A tyrosine at the end of a helix, hydrogen-bonded to two binder side chains at once, marked this site on an antibiotic biosynthesis monooxygenase from Propionibacteriales. The binder was a nanobody, numbered here sequentially rather than by an antibody scheme. All structures and binding changes were computed predictions, not observations.

Target: MLVISRFRYDEDLADRAQAELESCVSHLSLCTGYLRGTIARALDDQTLWVLTTSWEHVGAYRRAMSSYQIKMHVVPLLSYAIDEPSAYEVIFGEGATVPNEVKARGDDS

Starting nanobody: QVQLVESGGGSVQPGESLRLSCQASGRISSIDAWAWYRQAPGKQRELVARINFGDSTEYGDSAWGRFTISRDNTRNTVYLQMTSLNVEDTAVYYCNGFLIDLETDGRPHHYWGRGTQVTVSS

Predicted complex (target, then binder):
């Protein structure tokens, strides 16, 4: 599962943007089922930041979002994210469901 | 659906106080963060105050020191106590509720009220 959140910070707030987003990743990285996270900034728009996280499955993400530490330290920042879809099923690439090449029909999701 | 309804707006003179309320209703069980925004004619909507999970607060520059946000989770209600009002505080005040919907897919949602008018004039 892939989660993508985008944020607007004024150009003179770049240090604050990095500190706040890194703090969010730090808290999220302690959650069971967290796989990885990346903070990036648009090459042609210094006000646009992205936080990308990946999770073993949607259940892991839901469990993280209900926890006290995430509600205290992460959810406040997520309320400032651009209002758009953020949760994605991985269809192809890293974290996608393995093709069923061995006659096993069960899904792990 | 979640509905937010503001109340407590009105006309006052400079130096007076008002208390705004906003109550959530519908199938929502709780709001993770509440905020008040305002928009004066010809201006962009700006943050007035926010209260997060655990009651940490944030204030916009124009509100700092004069306004206080608080909430009552048992009533799904947020309040804005405004003191020392001046003419620059004249605006429509909007309630905002933010939650991550754990009952469906864990998606973030923002809900907005229709707004309440605050007018400060002598």
């Amino acid at each position: 599962m892939l989660v993508i959140s985008r944020f607007r910070y004024d150009e003179d707030l770049a240090d604050r943007a990095q500190a706040e987003l890194e703090s969010c990743v730090s808290h999220l990285s302690l959650c069971t089922g967290y796989l990885r996270g990346t903070i990036a900034r648009a090459l042609d728009d210094q006000t646009l930041w992205v936080l990308t996280t990946s999770w073993e499955h949607v259940g892991a993400y839901r469990r993280a979002m209900s926890s006290y530490q995430i509600k205290m330290h992460v959810v406040p920042l997520l309320s400032y994210a651009i209002d758009e879809p953020s949760a994605y099923e991985v269809i192809f690439g890293e974290g996608a469901t393995v093709p069923n090449e061995v006659k096993a029909r069960g899904d792990d999701s | 659906q979640v509905q937010l309804v503001e109340s407590g707006g009105g006309s006052v003179q400079p130096g007076e106080s008002l208390r705004l309320s906003c109550q959530a209703s519908g199938r929502i069980s709780s709001i993770d963060a509440w905020a008040w925004y305002r928009q004066a004619p010809g201006k962009q909507r700006e943050l007035v105050a926010r209260i997060n999970f655990g009651d940490s607060t944030e204030y916009g520059d124009s509100a700092w020191g004069r306004f206080t946000i608080s909430r009552d989770n048992t009533r799904n209600t947020v309040y804005l106590q405004m003191t020392s009002l001046n003419v620059e505080d004249t605006a429509v005040y909007y309630c905002n509720g933010f939650l991550i919907d754990l009952e469906t897919d864990g998606r973030p949602h923002h809900y907005w009220g229709r707004g309440t008018q605050v007018t400060v004039s002598s």

That tyrosine, Tyr80, was held by Arg50 and Glu58 of the nanobody's CDR2, while Phe53 lay against target Tyr68, Lys71 and Met72. CDR3 covered helical surface from target Arg62 to Ser79. Each mutant was compared with the reference, the best design up to that point.

## Mutant 1: position 108

Proline 108 to arginine, in CDR3, was predicted to be strongly beneficial. Proline had only grazed target Ser86, whereas arginine hydrogen-bonded to Ser5 and Ser86 and rested against Leu78. A long, polar-tipped chain seemed to suit this mixed surface, and the mutant became the reference.

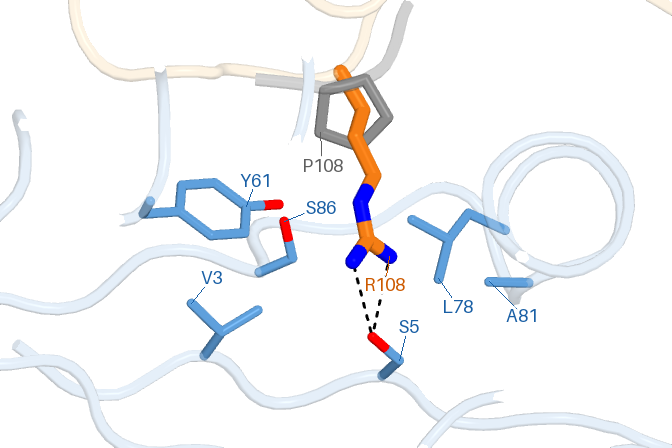
Proline 108 (gray) to arginine (orange), with target residues including Ser5, Leu78 and Ser86 in blue. The close-ups each come from a single predicted structure, whose polar contacts are dashed; the discussion ignores those that don't recur across predictions.

## Mutant 2: positions 54, 105 and 108

Glycine 54 to aspartate, aspartate 105 to asparagine and arginine 108 to phenylalanine were together predicted to be deleterious. Asp54 in CDR2 settled against target Met72, and Asn105 stayed peripheral. Phe108 kept nonpolar contacts and a backbone bond to target Ser86 but lost Ser5. Binder Asp32 also lost its salt bridge to target Lys71, leaving no single culprit.

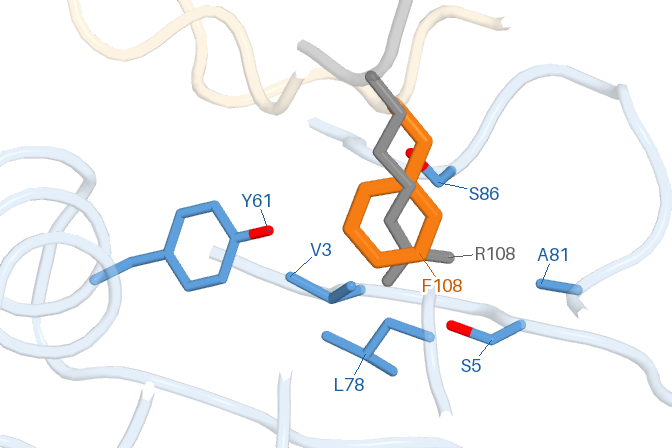
Arginine 108 to phenylalanine, beside target Ser5, Leu78, Ala81 and Ser86.

## Mutant 3: position 108

With arginine 108 to lysine, the nanobody was predicted to bind far more weakly. Lysine still touched target Ser86 but gave up both serine hydrogen bonds and Leu78. Positive charge alone was apparently no substitute for arginine's reach and multiple donors.

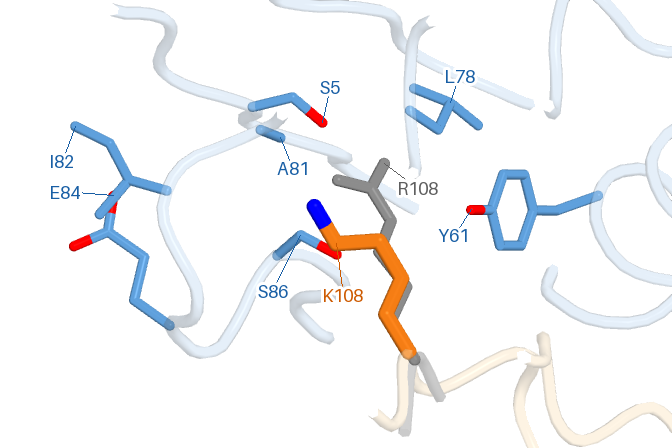
Arginine 108 to lysine, near target Ser5, Leu78 and Ser86.

## Mutant 4: position 53

Phenylalanine 53 to aspartate was predicted to be strongly deleterious. The ring had covered target Tyr68, Lys71 and Met72, while aspartate scarcely reached Lys71. The links from binder Asp32 to Lys71 and binder Arg50 to Tyr80 also disappeared. Despite its lysine, this patch seemed to prefer nonpolar cover.

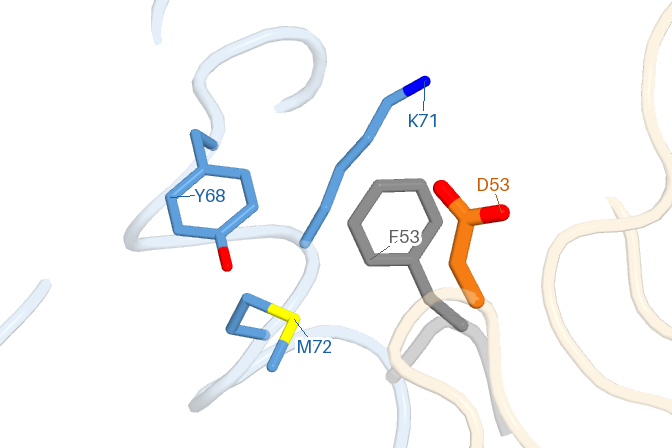
Phenylalanine 53 to aspartate, facing target Tyr68, Lys71 and Met72.

## Mutant 5: position 98

Much weaker binding was predicted for phenylalanine 98 to tyrosine, in CDR3. Tyrosine kept the ring's contacts with target Val75, Leu78 and Ser79 and added a hydrogen bond to the Leu78 backbone. The contacts did not explain the loss, though burying a hydroxyl can be costly.

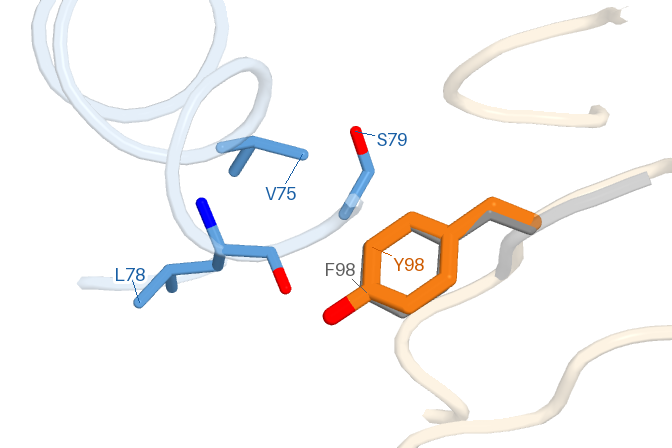
Phenylalanine 98 to tyrosine, against target Val75, Leu78 and Ser79.

## Mutant 6: position 98

Phenylalanine 98 to isoleucine was predicted to be severely deleterious. The nanobody could not be placed reliably, so there were no new contacts to read. Perhaps a shorter, branched chain could not replace the flat ring over target Val75, Leu78 and Ser79.

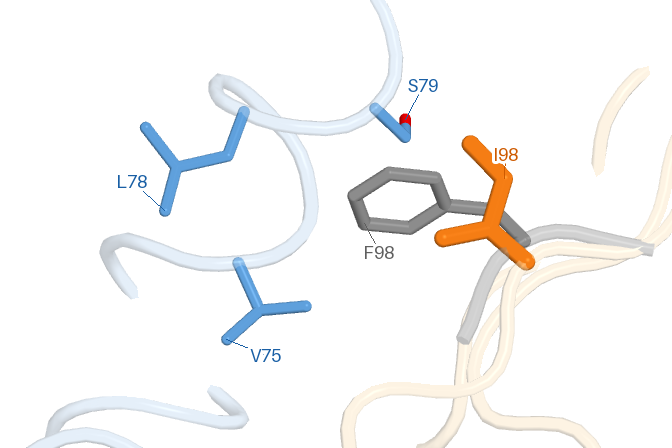
Phenylalanine 98 to isoleucine, overlaid on the reference pose by target Val75, Leu78 and Ser79.

## Mutant 7: positions 52, 53 and 108

A mutant combining asparagine 52 to tryptophan, phenylalanine 53 to tyrosine and arginine 108 to histidine was predicted to bind far more weakly. Both CDR2 positions kept their partners. His108 bonded to target Tyr61 instead of Ser5, and binder Asp32 lost its salt bridge. Losing Ser5 may have mattered, but the mutations' effects could not be separated.

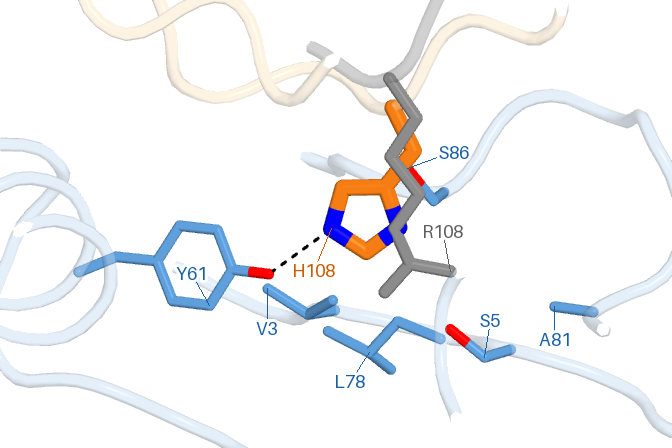
Arginine 108 to histidine, among target Ser5, Tyr61, Leu78 and Ser86.

## Mutant 8: position 106

Glycine 106 to leucine, in CDR3, was predicted to be beneficial. Where glycine had merely brushed target Tyr61 and Arg62, leucine packed against both and Ala87, probably filling vacant space. The backbone bond to Arg62 passed from binder Thr104 to Leu102. Leu106 joined Arg108 in the reference.

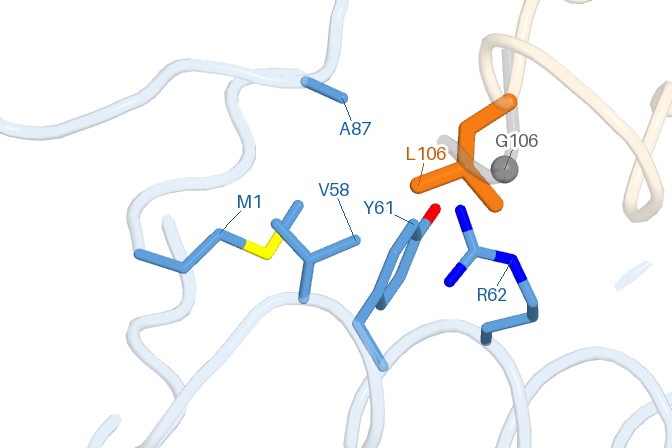
Glycine 106 to leucine, beside target Tyr61, Arg62 and Ala87.

## Mutant 9: position 108

On its own, arginine 108 to phenylalanine was predicted to be deleterious. The ring touched target Leu78, Ala81 and Ser86 but could not form arginine's bonds to Ser5 and Ser86, and packing apparently did not compensate.

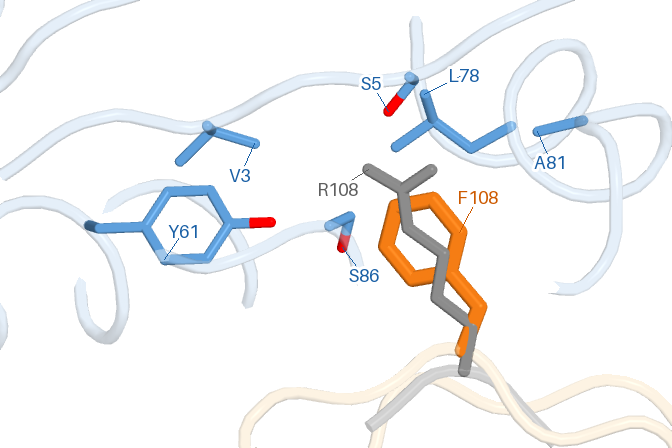
Arginine 108 to phenylalanine, with target Ser5, Leu78, Ala81 and Ser86.

## Mutant 10: positions 33, 52 and 107

With alanine 33 to isoleucine, asparagine 52 to tryptophan and arginine 107 to asparagine, the nanobody was predicted to bind more tightly. Positions 33 and 107 had lacked stable contacts. Now Ile33 in CDR1 covered target Val75 and Pro76, and Asn107 hydrogen-bonded to the target loop at Ser86 and Ala87. Trp52 stayed on Pro76 and added a bond to the Met72 backbone.

Together these gains seemingly outweighed the loss of binder Asp32's contacts and Arg108's bond to target Ser86. All three mutations entered the reference.

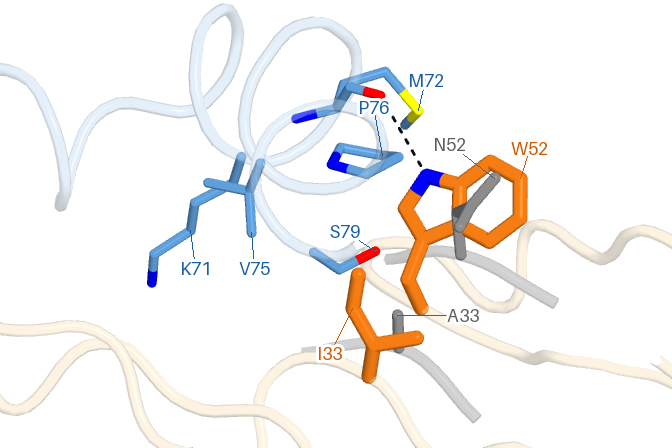
Asparagine 52 to tryptophan and alanine 33 to isoleucine, over target Met72, Val75 and Pro76.

## Mutant 11: position 100

Isoleucine 100 to arginine, in CDR3, was predicted to weaken binding. Isoleucine had rested on target Val75; arginine bonded to Ser66 but brought its charge near Lys71. Repulsion, along with binder Leu102's lost contacts, plausibly accounted for the cost.

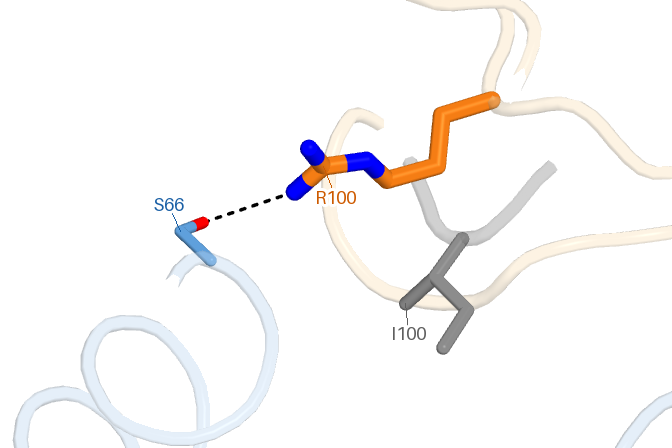
Isoleucine 100 to arginine near target Ser66, with the reference overlaid on the new pose.

## Mutant 12: positions 50, 98 and 105

Arginine 50 to phenylalanine, phenylalanine 98 to valine and aspartate 105 to tryptophan were jointly predicted to be strongly deleterious. No trustworthy complex emerged, so the cause remained uncertain. The set removed both the Phe98 ring and the arginine that had bonded to target Pro76, Ser79 and Tyr80.

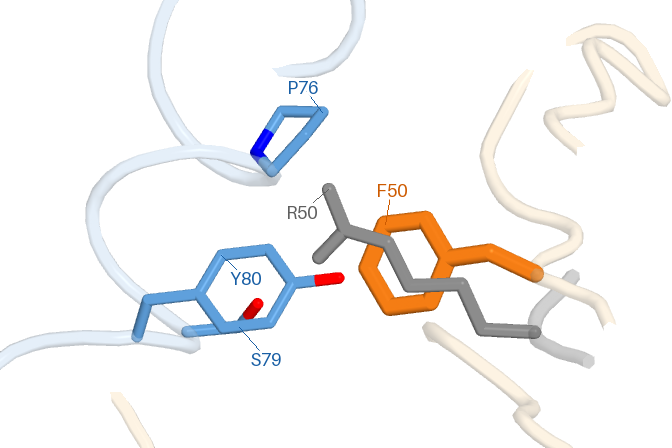
Arginine 50 to phenylalanine, with target Pro76, Ser79 and Tyr80.

## Mutant 13: positions 53, 105 and 108

Phenylalanine 53 to tyrosine, aspartate 105 to serine and arginine 108 to tyrosine were predicted to be neutral overall and were not kept. Positions 53 and 105 retained their contacts. Tyr108 exchanged target Leu78 for Ala81 and Ser86 but preserved the Ser5 hydrogen bond, suggesting that this bond mattered more than charge.

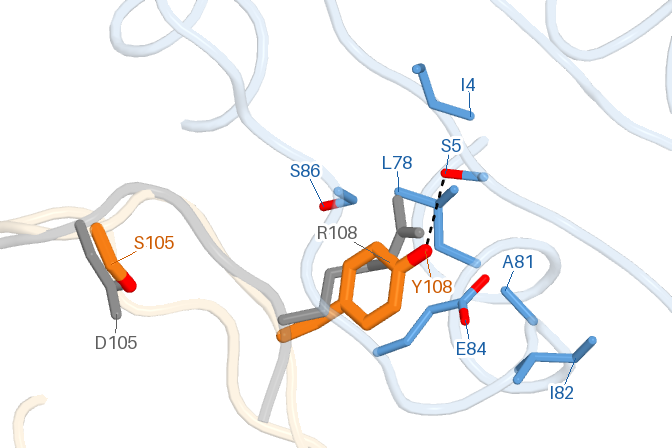
Arginine 108 to tyrosine and aspartate 105 to serine, with target Ser5, Ala81 and Ser86.

## Mutant 14: positions 33, 105 and 106

Isoleucine 33 to threonine, aspartate 105 to glutamine and leucine 106 to histidine gave a nanobody predicted to bind far more weakly. Thr33 let go of target Val75 and Pro76, His106 lost leucine's packing on Val58, Tyr61 and Arg62, and Gln105 found no lasting partner. The nanobody shifted, possibly because two hydrophobic anchors had turned polar at once.

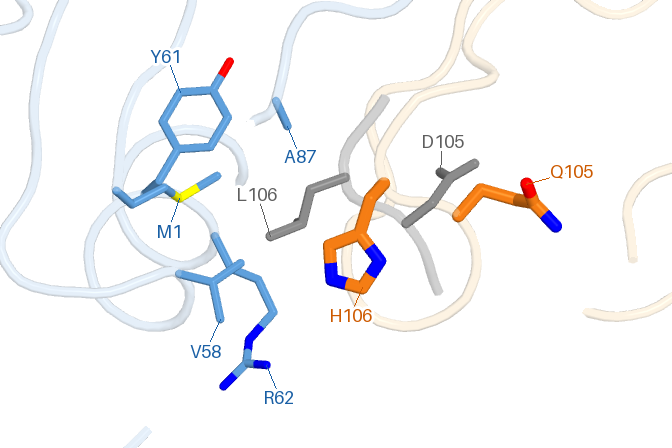
Leucine 106 to histidine and aspartate 105 to glutamine, near target Val58, Tyr61 and Arg62.

## Mutant 15: position 33

Isoleucine 33 to glycine was predicted to be highly deleterious. Its packing on target Val75 and Pro76 vanished, as did the bonds from binder Arg50 and Trp52 to the target backbone. Binder Asp32's restored salt bridge did not compensate. Ile33 therefore seemed to support its neighbours as well as cover the helix.

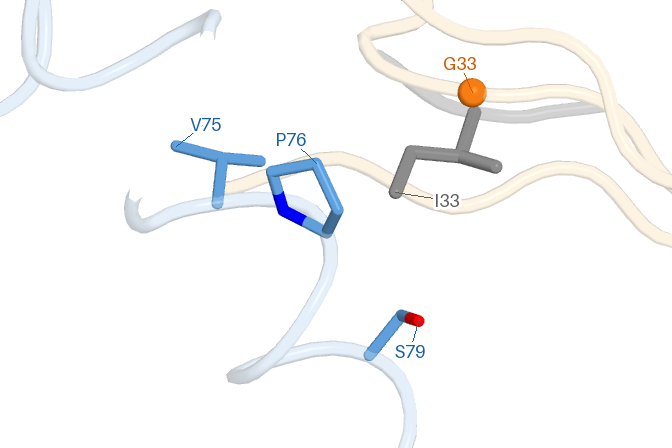
Isoleucine 33 to glycine, opposite target Val75, Pro76 and Ser79.

## Mutant 16: position 102

Leucine 102 to lysine, in CDR3, was predicted to be neutral, and the reference stood. Lysine kept the backbone bond to target Arg62 and the packing on Met65 and Ser66, its aliphatic stem presumably standing in for leucine.

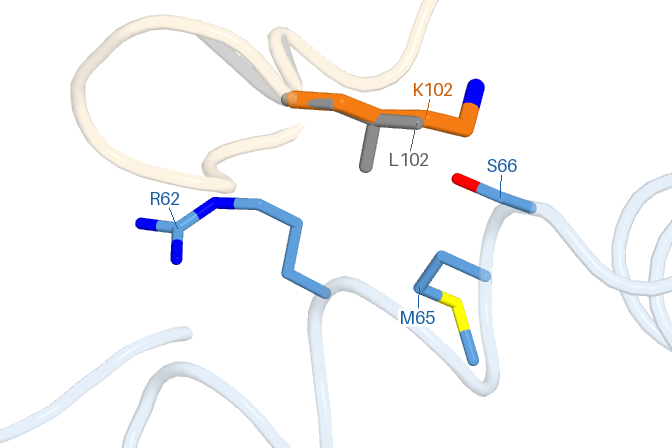
Leucine 102 to lysine, alongside target Arg62, Met65 and Ser66.

## The final design

The best design was mutant 10, predicted to bind far more tightly than the start. It carried Ile33, Trp52, Leu106, Asn107 and Arg108.

Final nanobody: QVQLVESGGGSVQPGESLRLSCQASGRISSIDIWAWYRQAPGKQRELVARIWFGDSTEYGDSAWGRFTISRDNTRNTVYLQMTSLNVEDTAVYYCNGFLIDLETDLNRHHYWGRGTQVTVSS

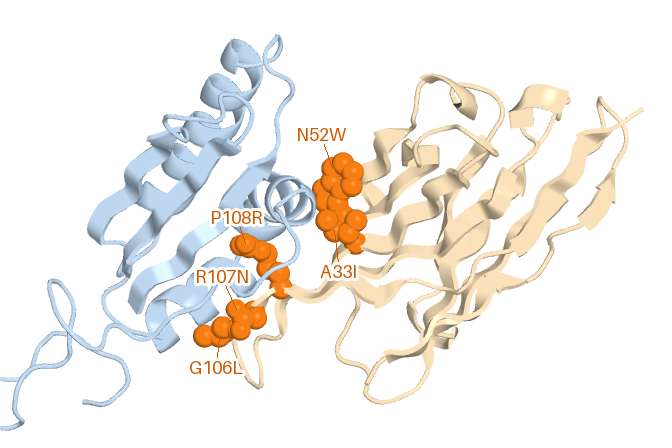
The final complex, with the target pale blue, the nanobody pale orange and its mutated side chains as orange spheres.

The predictions favored nonpolar cover for the target's helices: isoleucine at binder position 33 over Val75 and Pro76, an aromatic ring at 53, phenylalanine specifically at 98, and leucine at 106 against Tyr61 and Arg62. Around these they favored hydrogen bonds, notably from a side chain at 108 able to reach target Ser5. Binder Arg50, Trp52 and Asn107 supplied others, though none was tested alone, while positions 102 and 105 seemed more permissive. The predictions argued against stripping the side chain from 33, placing aspartate at 53, adding a hydroxyl or removing the ring at 98, and bringing a positive charge at 100 close to target Lys71.